Engineer: The target is a DUF4595 domain-containing protein from Bacteroidota: MKWSLLFCTLLIGNSLWGQFYLNDIIGLKTSQEKYQLMRKNKVKKISAISLEADGSTTKGFILNQELQLDGKKMITTIANSASPVEKITNIYELSKLKRTIVNKSSIETTTDYGYDERGFLNKIISTTADSAQKKPVTETHNWYYQPNGTPARMIKFGNGMDTVNIELLTDSSGNIIEEYWFKKGKKIETYYYYYSNNQLTDVVRFNIKANRLIPDFVFEYNQQNQLINMIQISFNGSAVIHWTYTYHSNGLRETETARDKAKNIIAKIIYSFEKH

The starting minibinder is: MDRWEEYYDDDFFDDDDDDIVEELAEEFSRMSGDSIDFIKDEIKALLKNGFSIEKIVVLFYRRYMMRFFF

Predicted structure:
Amino acid sequence: MKWSLLFCTLLIGNSLWGQFYLNDIIGLKTSQEKYQLMRKNKVKKISAISLEADGSTTKGFILNQELQLDGKKMITTIANSASPVEKITNIYELSKLKRTIVNKSSIETTTDYGYDERGFLNKIISTTADSAQKKPVTETHNWYYQPNGTPARMIKFGNGMDTVNIELLTDSSGNIIEEYWFKKGKKIETYYYYYSNNQLTDVVRFNIKANRLIPDFVFEYNQQNQLINMIQISFNGSAVIHWTYTYHSNGLRETETARDKAKNIIAKIIYSFEKH
Amino acid sequence: MDRWEEYYDDDFFDDDDDDIVEELAEEFSRMSGDSIDFIKDEIKALLKNGFSIEKIVVLFYRRYMMRFFF
Repeated sequence: MKWSLLFCTLLIGNSLWGQFYLNDIIGLKTSQEKYQLMRKNKVKKISAISLEADGSTTKGFILNQELQLDGKKMITTIANSASPVEKITNIYELSKLKRTIVNKSSIETTTDYGYDERGFLNKIISTTADSAQKKPVTETHNWYYQPNGTPARMIKFGNGMDTVNIELLTDSSGNIIEEYWFKKGKKIETYYYYYSNNQLTDVVRFNIKANRLIPDFVFEYNQQNQLINMIQISFNGSAVIHWTYTYHSNGLRETETARDKAKNIIAKIIYSFEKH
Repeated sequence: MDRWEEYYDDDFFDDDDDDIVEELAEEFSRMSGDSIDFIKDEIKALLKNGFSIEKIVVLFYRRYMMRFFF
């Protein structure tokens, strides 16, 4: 039992998902835009069904989001027939995301979002607790900005983990084009961000094992600036998922279709909504 | 429309389910911050319930999107 506490209870050796600019800055912005769209349309509940490639309904699938009328709390529930139920609670203050609580099985992760006096995200604190084990793990992201509001760097640290320094390169248009990770003074990761019409189109990293550039994501948009196609490439190219999206006239997502490398349908999600 | 198709490996044979479970769990842990051991257990349960690798990737990615972009 002693080595299981030492061995498996912490997030040691694993960073949060790859691209910190994508996850922290773009992710929060996208999440809050979706929240605002839900508020504008007085959305009470978003529900989904999943269809198999043959058109049959996926059994045991649950995906829904409920937003309180006052906009202070949104609860997302995700389930399938073979996995623990996941509950995501978003807490908003003054229309900004302040806290997210993720519950799955015995694990609870609470993430707090801090904003500076200009309204820029300057701190993210995530605490993961496992009720089956004693020691919570806390990870902090401190974001720093240029005077013009462009993000410049971030410091990631926490108990039981090495500090990672993230530095961003900005082009003359203010777009973030490169993200570097430094651990113990050494560059350990580089991400490249590409743009067309000021919209992010590619997120690419140099894969040292493959000795080549491998895109993690490719994005395409319609004339309303909505994401309509995304290619997700993982596992050094051995897992390629083609995502296609459609939208209701109010801008809320209508369908989501996932296809494999050969373009065969894996699953189709149909979203519906209910107003207050 | 796939600008990056020339990076794809064609029809490479996968050698071992245990190796792919470990690699997927590492990637999904990187995406979510969740423990690799919990993710491995979930992937194994999904495989036992007849989920393909592609379906498992879709499920985890959708969960990730709901946590961080939604």

Analyst: Every structure and binding outcome here is computed, not measured.

Engineer: The first trial changes binder Lys55 to Arg and Tyr64 to Met. Lys55 salt-bridges target Glu52 and touches Ile266; Tyr64 contacts target Trp17 and hydrogen-bonds to Asn23. How is recognition affected?

Analyst: Predicted recognition suffers, so the starting design remains the template. Arg55 keeps lysine's contacts, but Met64 finds no steady partner. Losing the ring and its hydroxyl is the likelier cause.

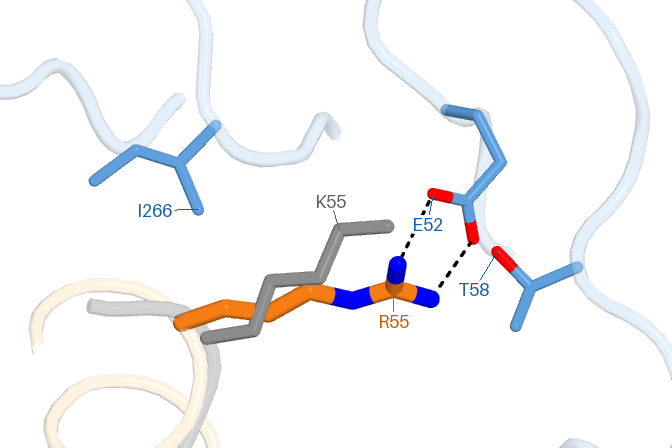
Lys55 to Arg, with the old side chain gray, the new one orange, and target Glu52, Thr58 and Ile266 blue. These views use one predicted model apiece and draw its polar contacts as dashes; the text goes by what most predictions agree on, which may be fewer bonds.

Engineer: Evaluate Glu42 to Asp with Arg63 to Asn. Glu42 hydrogen-bonds to target Ser83 and salt-bridges Lys104; Arg63 touches target Ile78 and salt-bridges Glu86.

Analyst: Predicted affinity falls sharply. Asp42 has no lasting contact, Asn63 only grazes its old partners, and the binder shifts. Both replacements may be too short to reach across.

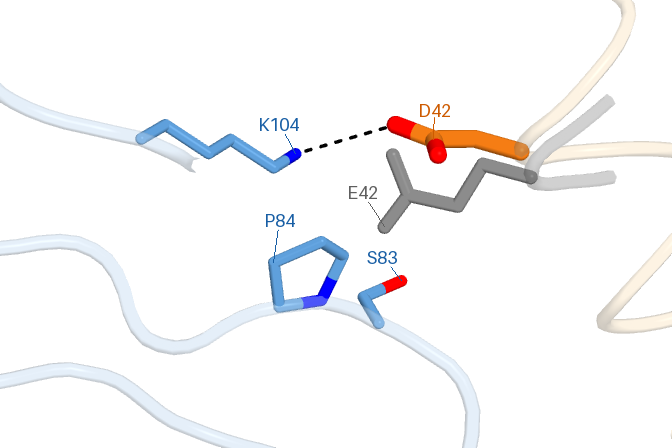
Glu42 to Asp near target Ser83, Pro84 and Lys104.

Engineer: I can only budget for improvements. Does Glu42 to Pro with Arg67 to Ile qualify? Glu42 meets target Ser83 and Lys104; Arg67 salt-bridges target Glu86 and touches Ile88 and Val102.

Analyst: It doesn't; predicted binding drops steeply, and no reliable placement emerges. Proline may disrupt the third helix, and isoleucine cannot pair with an acid, but their effects aren't separable.

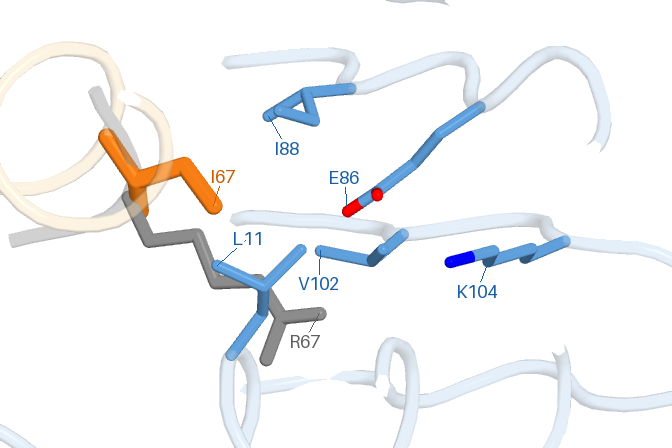
Arg67 to Ile near target Glu86, Ile88, Val102 and Lys104.

Engineer: Does Tyr8 to Ala with Phe70 to Tyr weaken the interaction? Tyr8, in the first helix, rests on target Ile233, Val240 and Lys261; Phe70, at the tail, on target Lys34 and Gln65.

Analyst: No, the modelled interaction tightens, and this becomes the template. Ala8 only brushes Lys261, while Tyr70 adds a hydrogen bond to target Arg253 and a backbone one with Gln65. The binder repositions, its Glu23 reaching target Lys209 and Asn236. The added hydroxyl, the room freed by alanine, or both could be responsible.

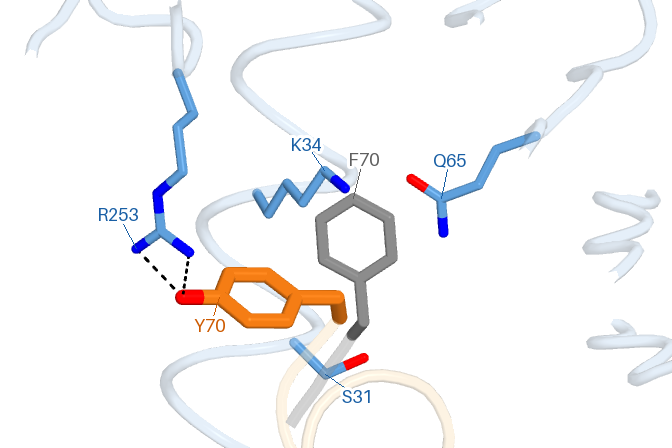
Phe70 to Tyr near target Lys34, Gln65 and Arg253.

Engineer: How does Lys55 to Phe with Tyr64 to Trp rank? In the fourth helix, Lys55 still pairs with target Glu52, and Tyr64 hydrogen-bonds to target Asn23.

Analyst: Far below the template in the predictions, with no dependable binding arrangement. Phenylalanine cannot form the salt bridge, though this pair alone cannot assign blame.

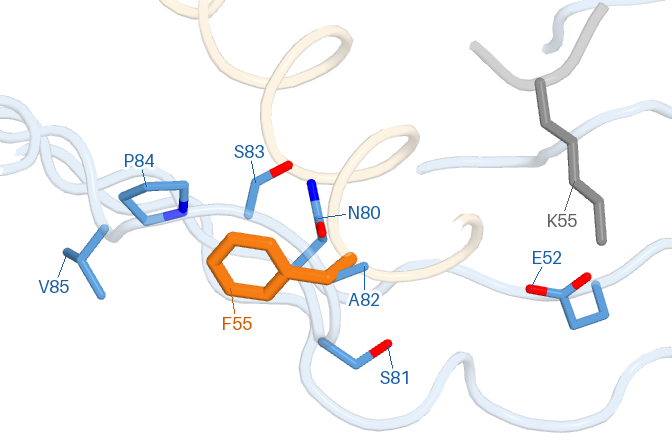
Lys55 to Phe, overlaid on the earlier pose, near target Glu52 and Asn80 through Val85.

Engineer: Stronger or weaker: Met31 to Leu with Tyr64 to Trp? Met31, in the second helix, skims target Gly18 and Asn23; Tyr64 bonds to that asparagine.

Analyst: Stronger, as modelled, and both mutations enter the template. Trp64 keeps the hydrogen bond and adds packing against target Leu22 and Phe217, while Leu31 makes only glancing contact. Tryptophan's larger ring plausibly fills this greasy patch better, although it isn't isolated. That also makes Phe55 the main suspect in the previous trial.

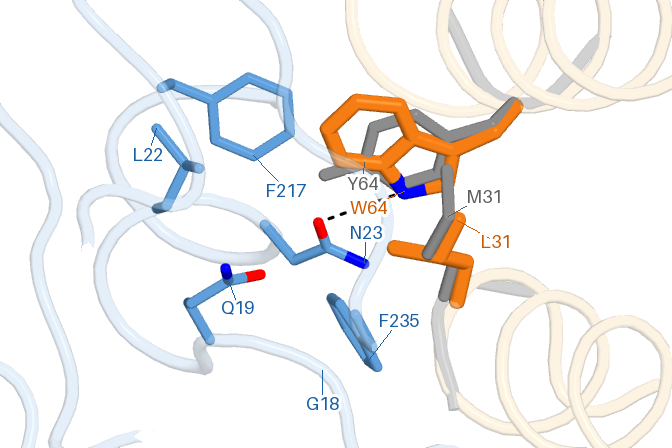
Tyr64 to Trp and Met31 to Leu near target Leu22, Asn23, Phe217 and Phe235.

Engineer: What do Met66 to Tyr and Phe68 to Tyr do for recognition? Met66 lies against target Leu63, Gln65 and Ile78; Phe68 grazes target Asn23, Gly27, Leu28 and Ser31.

Analyst: Predicted recognition is essentially unchanged, so the template stays. Tyr66 adds target Thr76 and a hydrogen bond to Tyr271, and Tyr68 hydrogen-bonds to target Trp17. These bonds may merely replace ones made with water.

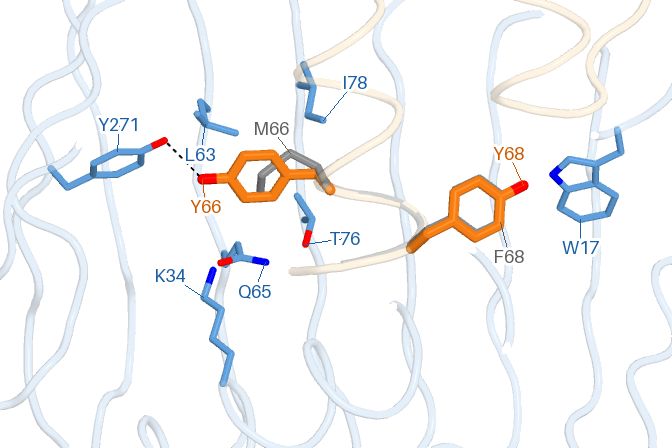
Met66 to Tyr and Phe68 to Tyr near target Trp17, Leu63, Thr76, Ile78 and Tyr271.

Engineer: Assess Trp4 to Phe with Phe68 to Tyr. Trp4 spreads over target Ile231, Val240, Ile241, His242, Asp260, Lys261 and Lys263; Phe68 is only lightly engaged.

Analyst: There is no discernible effect on predicted affinity. Phe4 retains just Ile231 and His242, and Tyr68 stays marginal. A smaller ring apparently suffices at position 4.

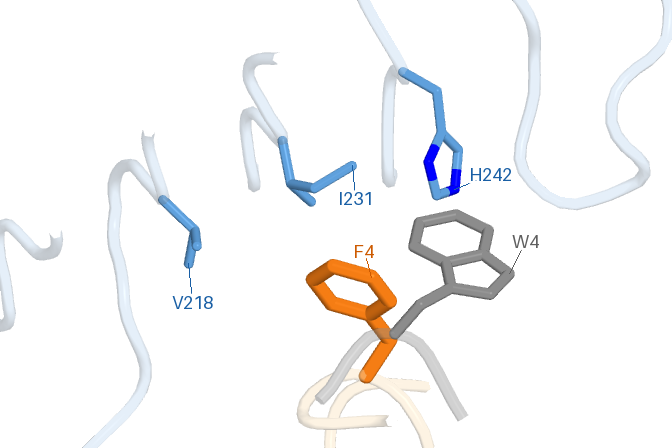
Trp4 to Phe, with the old binder overlaid on the new pose, near target Val218, Ile231 and His242.

Engineer: Is Arg63 to Lys with Phe68 to Tyr worth paying for? Arg63 salt-bridges target Glu86, close to the like-charged Lys104; Phe68 skims the target helix around Gly27.

Analyst: No; predicted binding is flat. Lys63 rests on target Ile78 without the salt bridge, and Tyr68 touches target Trp17. Binder Glu42 also loses its bridge to Lys104, so neither ion pair seems indispensable here.

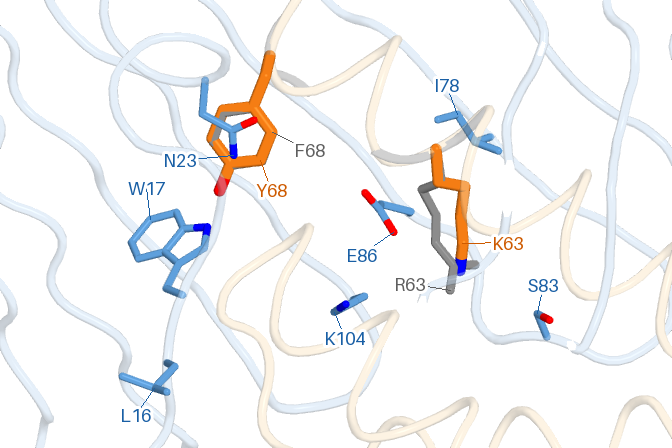
Phe68 to Tyr and Arg63 to Lys near target Trp17, Ile78, Glu86 and Lys104.

Engineer: Is the interaction weakened by Glu54 to Asp with Met66 to Tyr? Glu54 leans on target Ile241 and Ile266, and Met66 on target Leu63, Gln65 and Ile78.

Analyst: No, it is essentially unaffected in the model. Asp54 keeps both isoleucines but sits near the like-charged target Asp260. Tyr66 again reaches Thr76 and Tyr271 without a net gain, suggesting a site with spare room.

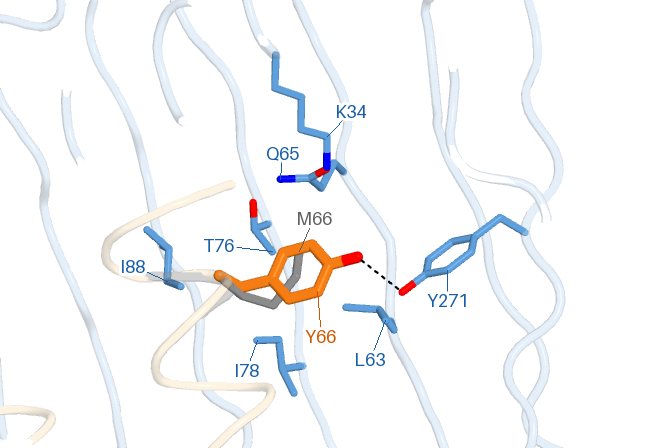
Met66 to Tyr near target Leu63, Gln65, Thr76, Ile78 and Tyr271.

Engineer: Where would you rank Phe68 to Glu with Phe69 to Asn? Phe68 makes light contact, while Phe69 sits against target Leu22, Ile26, Gly27 and Thr30, with a backbone hydrogen bond to Ser31.

Analyst: Far below the template, by prediction. Glu68 touches target Ser15, and Asn69 merely brushes Thr30, Ser31 and Lys34. A small polar group is a poor cover for that largely nonpolar helix face, so losing Phe69 probably matters most, though the new charge could contribute.

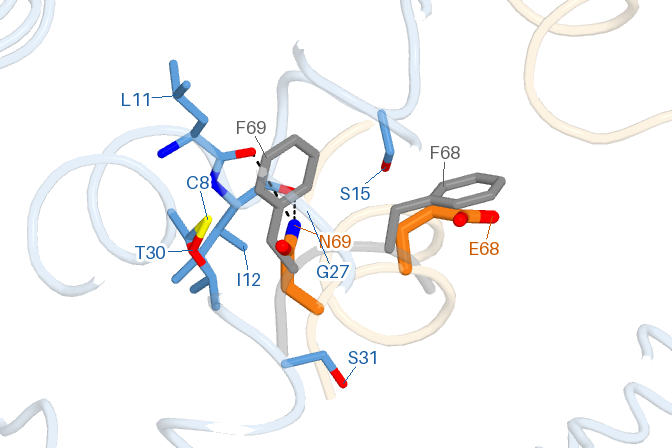
Phe69 to Asn and Phe68 to Glu near target Ser15, Gly27, Thr30 and Ser31.

Engineer: Which word fits Ser35 to Asn with Glu42 to Pro, stronger or weaker? Ser35, in a loop, has no steady partner; Glu42 engages target Ser83 and Lys104.

Analyst: Much weaker in prediction, with no trustworthy pose. Both Pro42 variants behave this way, which points to proline: it cannot donate the backbone hydrogen bond a helix needs.

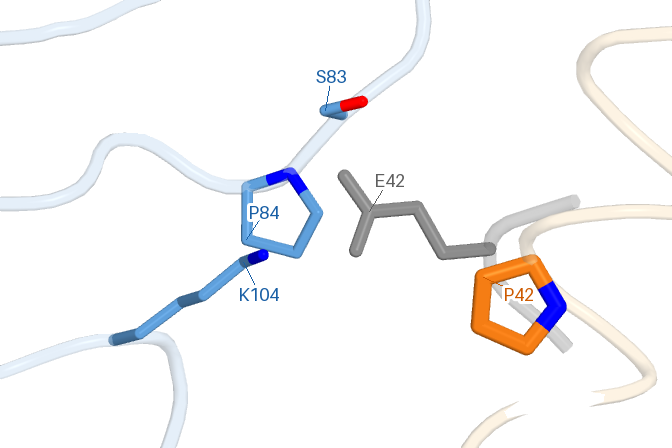
Glu42 to Pro, overlaid on the earlier pose, near target Ser83, Pro84 and Lys104.

Engineer: Help me understand Leu31 to Met with Glu42 to Thr. Leu31 grazes target Asn23 and Phe235, and Glu42 hydrogen-bonds to target Ser83 and pairs with Lys104.

Analyst: Predicted recognition suffers badly. Met31 skims target Ser15 and Trp17, Thr42 touches Ala82 instead of glutamate's partners, and the binder moves. Every replacement at 42 has come with a large loss, suggesting that glutamate's reach to Ser83 matters, though none was made alone.

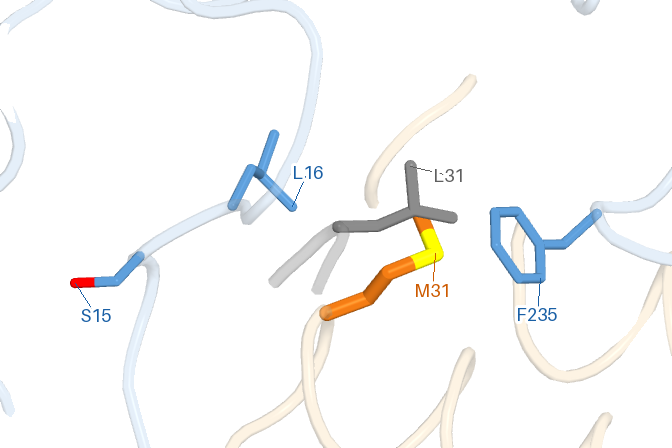
Leu31 to Met near target Ser15, Leu16 and Phe235.

Engineer: What happens to affinity with Val58 to Leu and Arg63 to Leu? Val58 nestles among target Ile241, Trp243, Ala258 and Ile266; Arg63 pairs with target Glu86.

Analyst: Predicted affinity decreases greatly. Leu58 loses Ile241, and binder Glu54 slips off both its isoleucines. Leu63 still touches Glu86, but offers that acid only hydrocarbon. Crowding at 58 and the lost charge at 63 could each contribute.

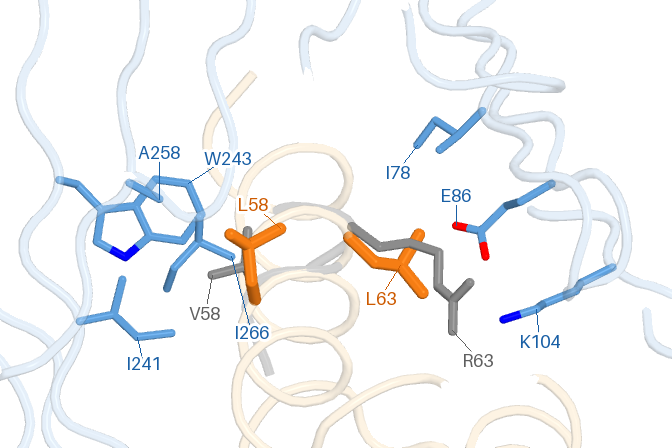
Val58 to Leu and Arg63 to Leu near target Glu86, Ile241, Trp243, Ala258 and Ile266.

Engineer: Would Glu27 to His with Phe51 to Ile earn its cost? Glu27 contacts target Ser234 and hydrogen-bonds to the Phe235 backbone; Phe51, in a loop, brushes target Asn80 through Ala82.

Analyst: It wouldn't; predicted binding goes down. His27 keeps the packing without the hydrogen bond, and Ile51 holds no steady contact. A carboxylate may suit that backbone better. Binder Trp4 also sheds contacts, which these local changes don't explain.

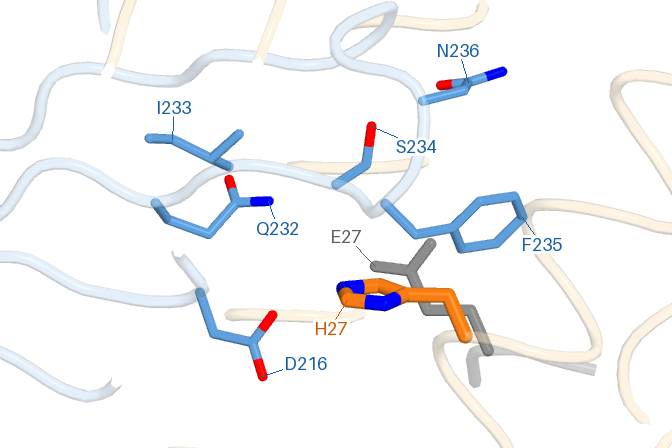
Glu27 to His near target Ser234, Phe235 and Asn236.

Engineer: Does Gly33 to Ile with Val58 to Phe loosen the interaction? Gly33, in a loop, just reaches target Ser15; Val58 occupies the patch around target Ile241 and Trp243.

Analyst: Yes, it is predicted to weaken. Ile33 contacts target Ser15 and Glu139. Phe58 gains Ala267 but, like leucine, loses Ile241, and binder Arg62 loses its salt bridge to target Glu256. Extra bulk at 58 probably disturbs its neighbours, though replacing a flexible glycine could also hurt.

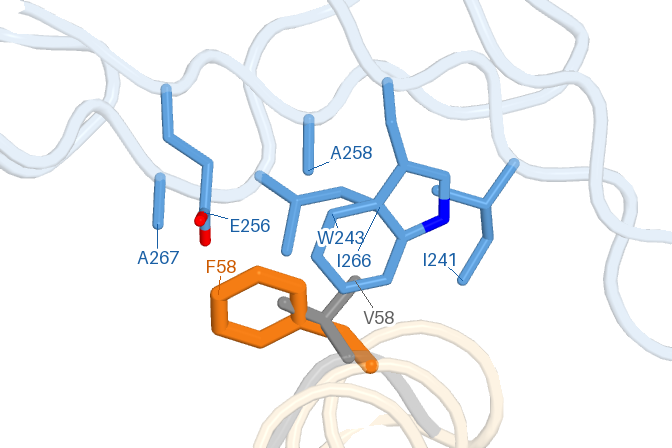
Val58 to Phe near target Ile241, Trp243, Glu256, Ala258 and Ala267.

Engineer: Rank Glu54 to His with Tyr61 to Leu. Glu54 touches target Ile241 and Ile266; Tyr61 lies against target Phe217, Gln232 and Trp243.

Analyst: Below the template, as predicted binding goes. His54 adds target Ala239 and Asp260, and Leu61 keeps tyrosine's partners, so their own contacts don't explain the drop. Binder Met65 leaves target Trp243 and Trp64 loses packing on Asn23, hinting that the ring at 61 supports nearby packing.

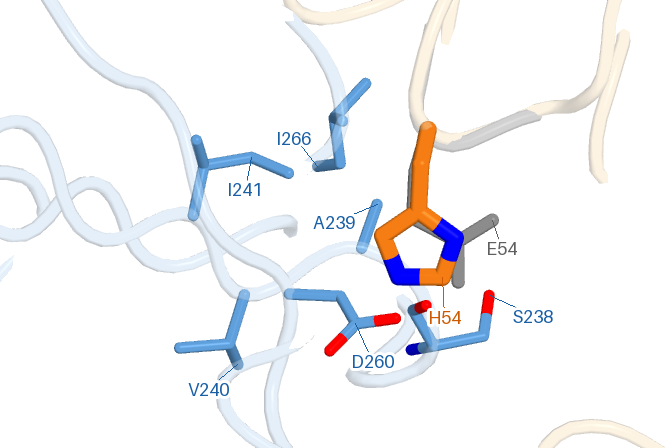
Glu54 to His near target Ala239, Ile241, Asp260 and Ile266.

Engineer: Which design comes out best overall?

Analyst: The template carrying Tyr8 to Ala, Met31 to Leu, Tyr64 to Trp and Phe70 to Tyr. It is predicted to bind far better than the start, with a confidently modelled interface: MDRWEEYADDDFFDDDDDDIVEELAEEFSRLSGDSIDFIKDEIKALLKNGFSIEKIVVLFYRRWMMRFFY

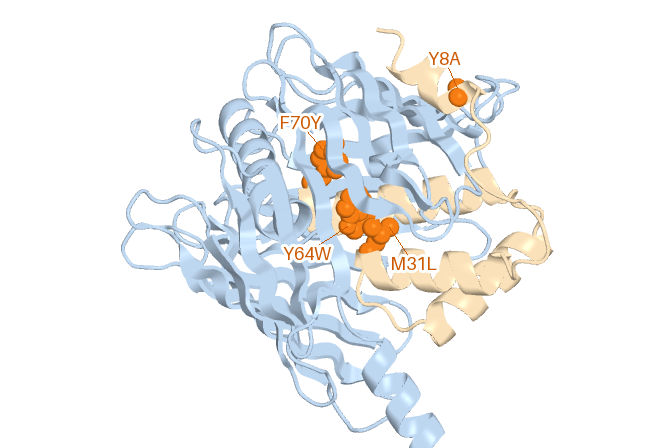
The final complex, with the target pale blue, the binder pale orange, and side chains that differ from the start as orange spheres.

Engineer: What does this target want from a binder?

Analyst: The predictions favor an interface centred on the binder's fourth helix, although paired mutations make each preference an inference. That means compact valine at 58 beside target Ile241 and Trp243, an aromatic at 61, tryptophan at 64 against target Leu22, Asn23 and Phe217, and phenylalanine at 69 on the target's helix. Tyrosine at 70 can hydrogen-bond to target Arg253, and position 8 can be small.

Around these, they favor lysine at 55 for target Glu52, long positive side chains at 63 and 67 near Glu86, and glutamates at 27 and 42 for the Phe235 backbone and Ser83. Positions 4, 66 and 68 accept aromatic substitutions without predicted gain. The changes to avoid are proline or shorter side chains at 42, phenylalanine at 55, bulk at 58, neutral replacements at 63, and loss of the rings at 64 and 69.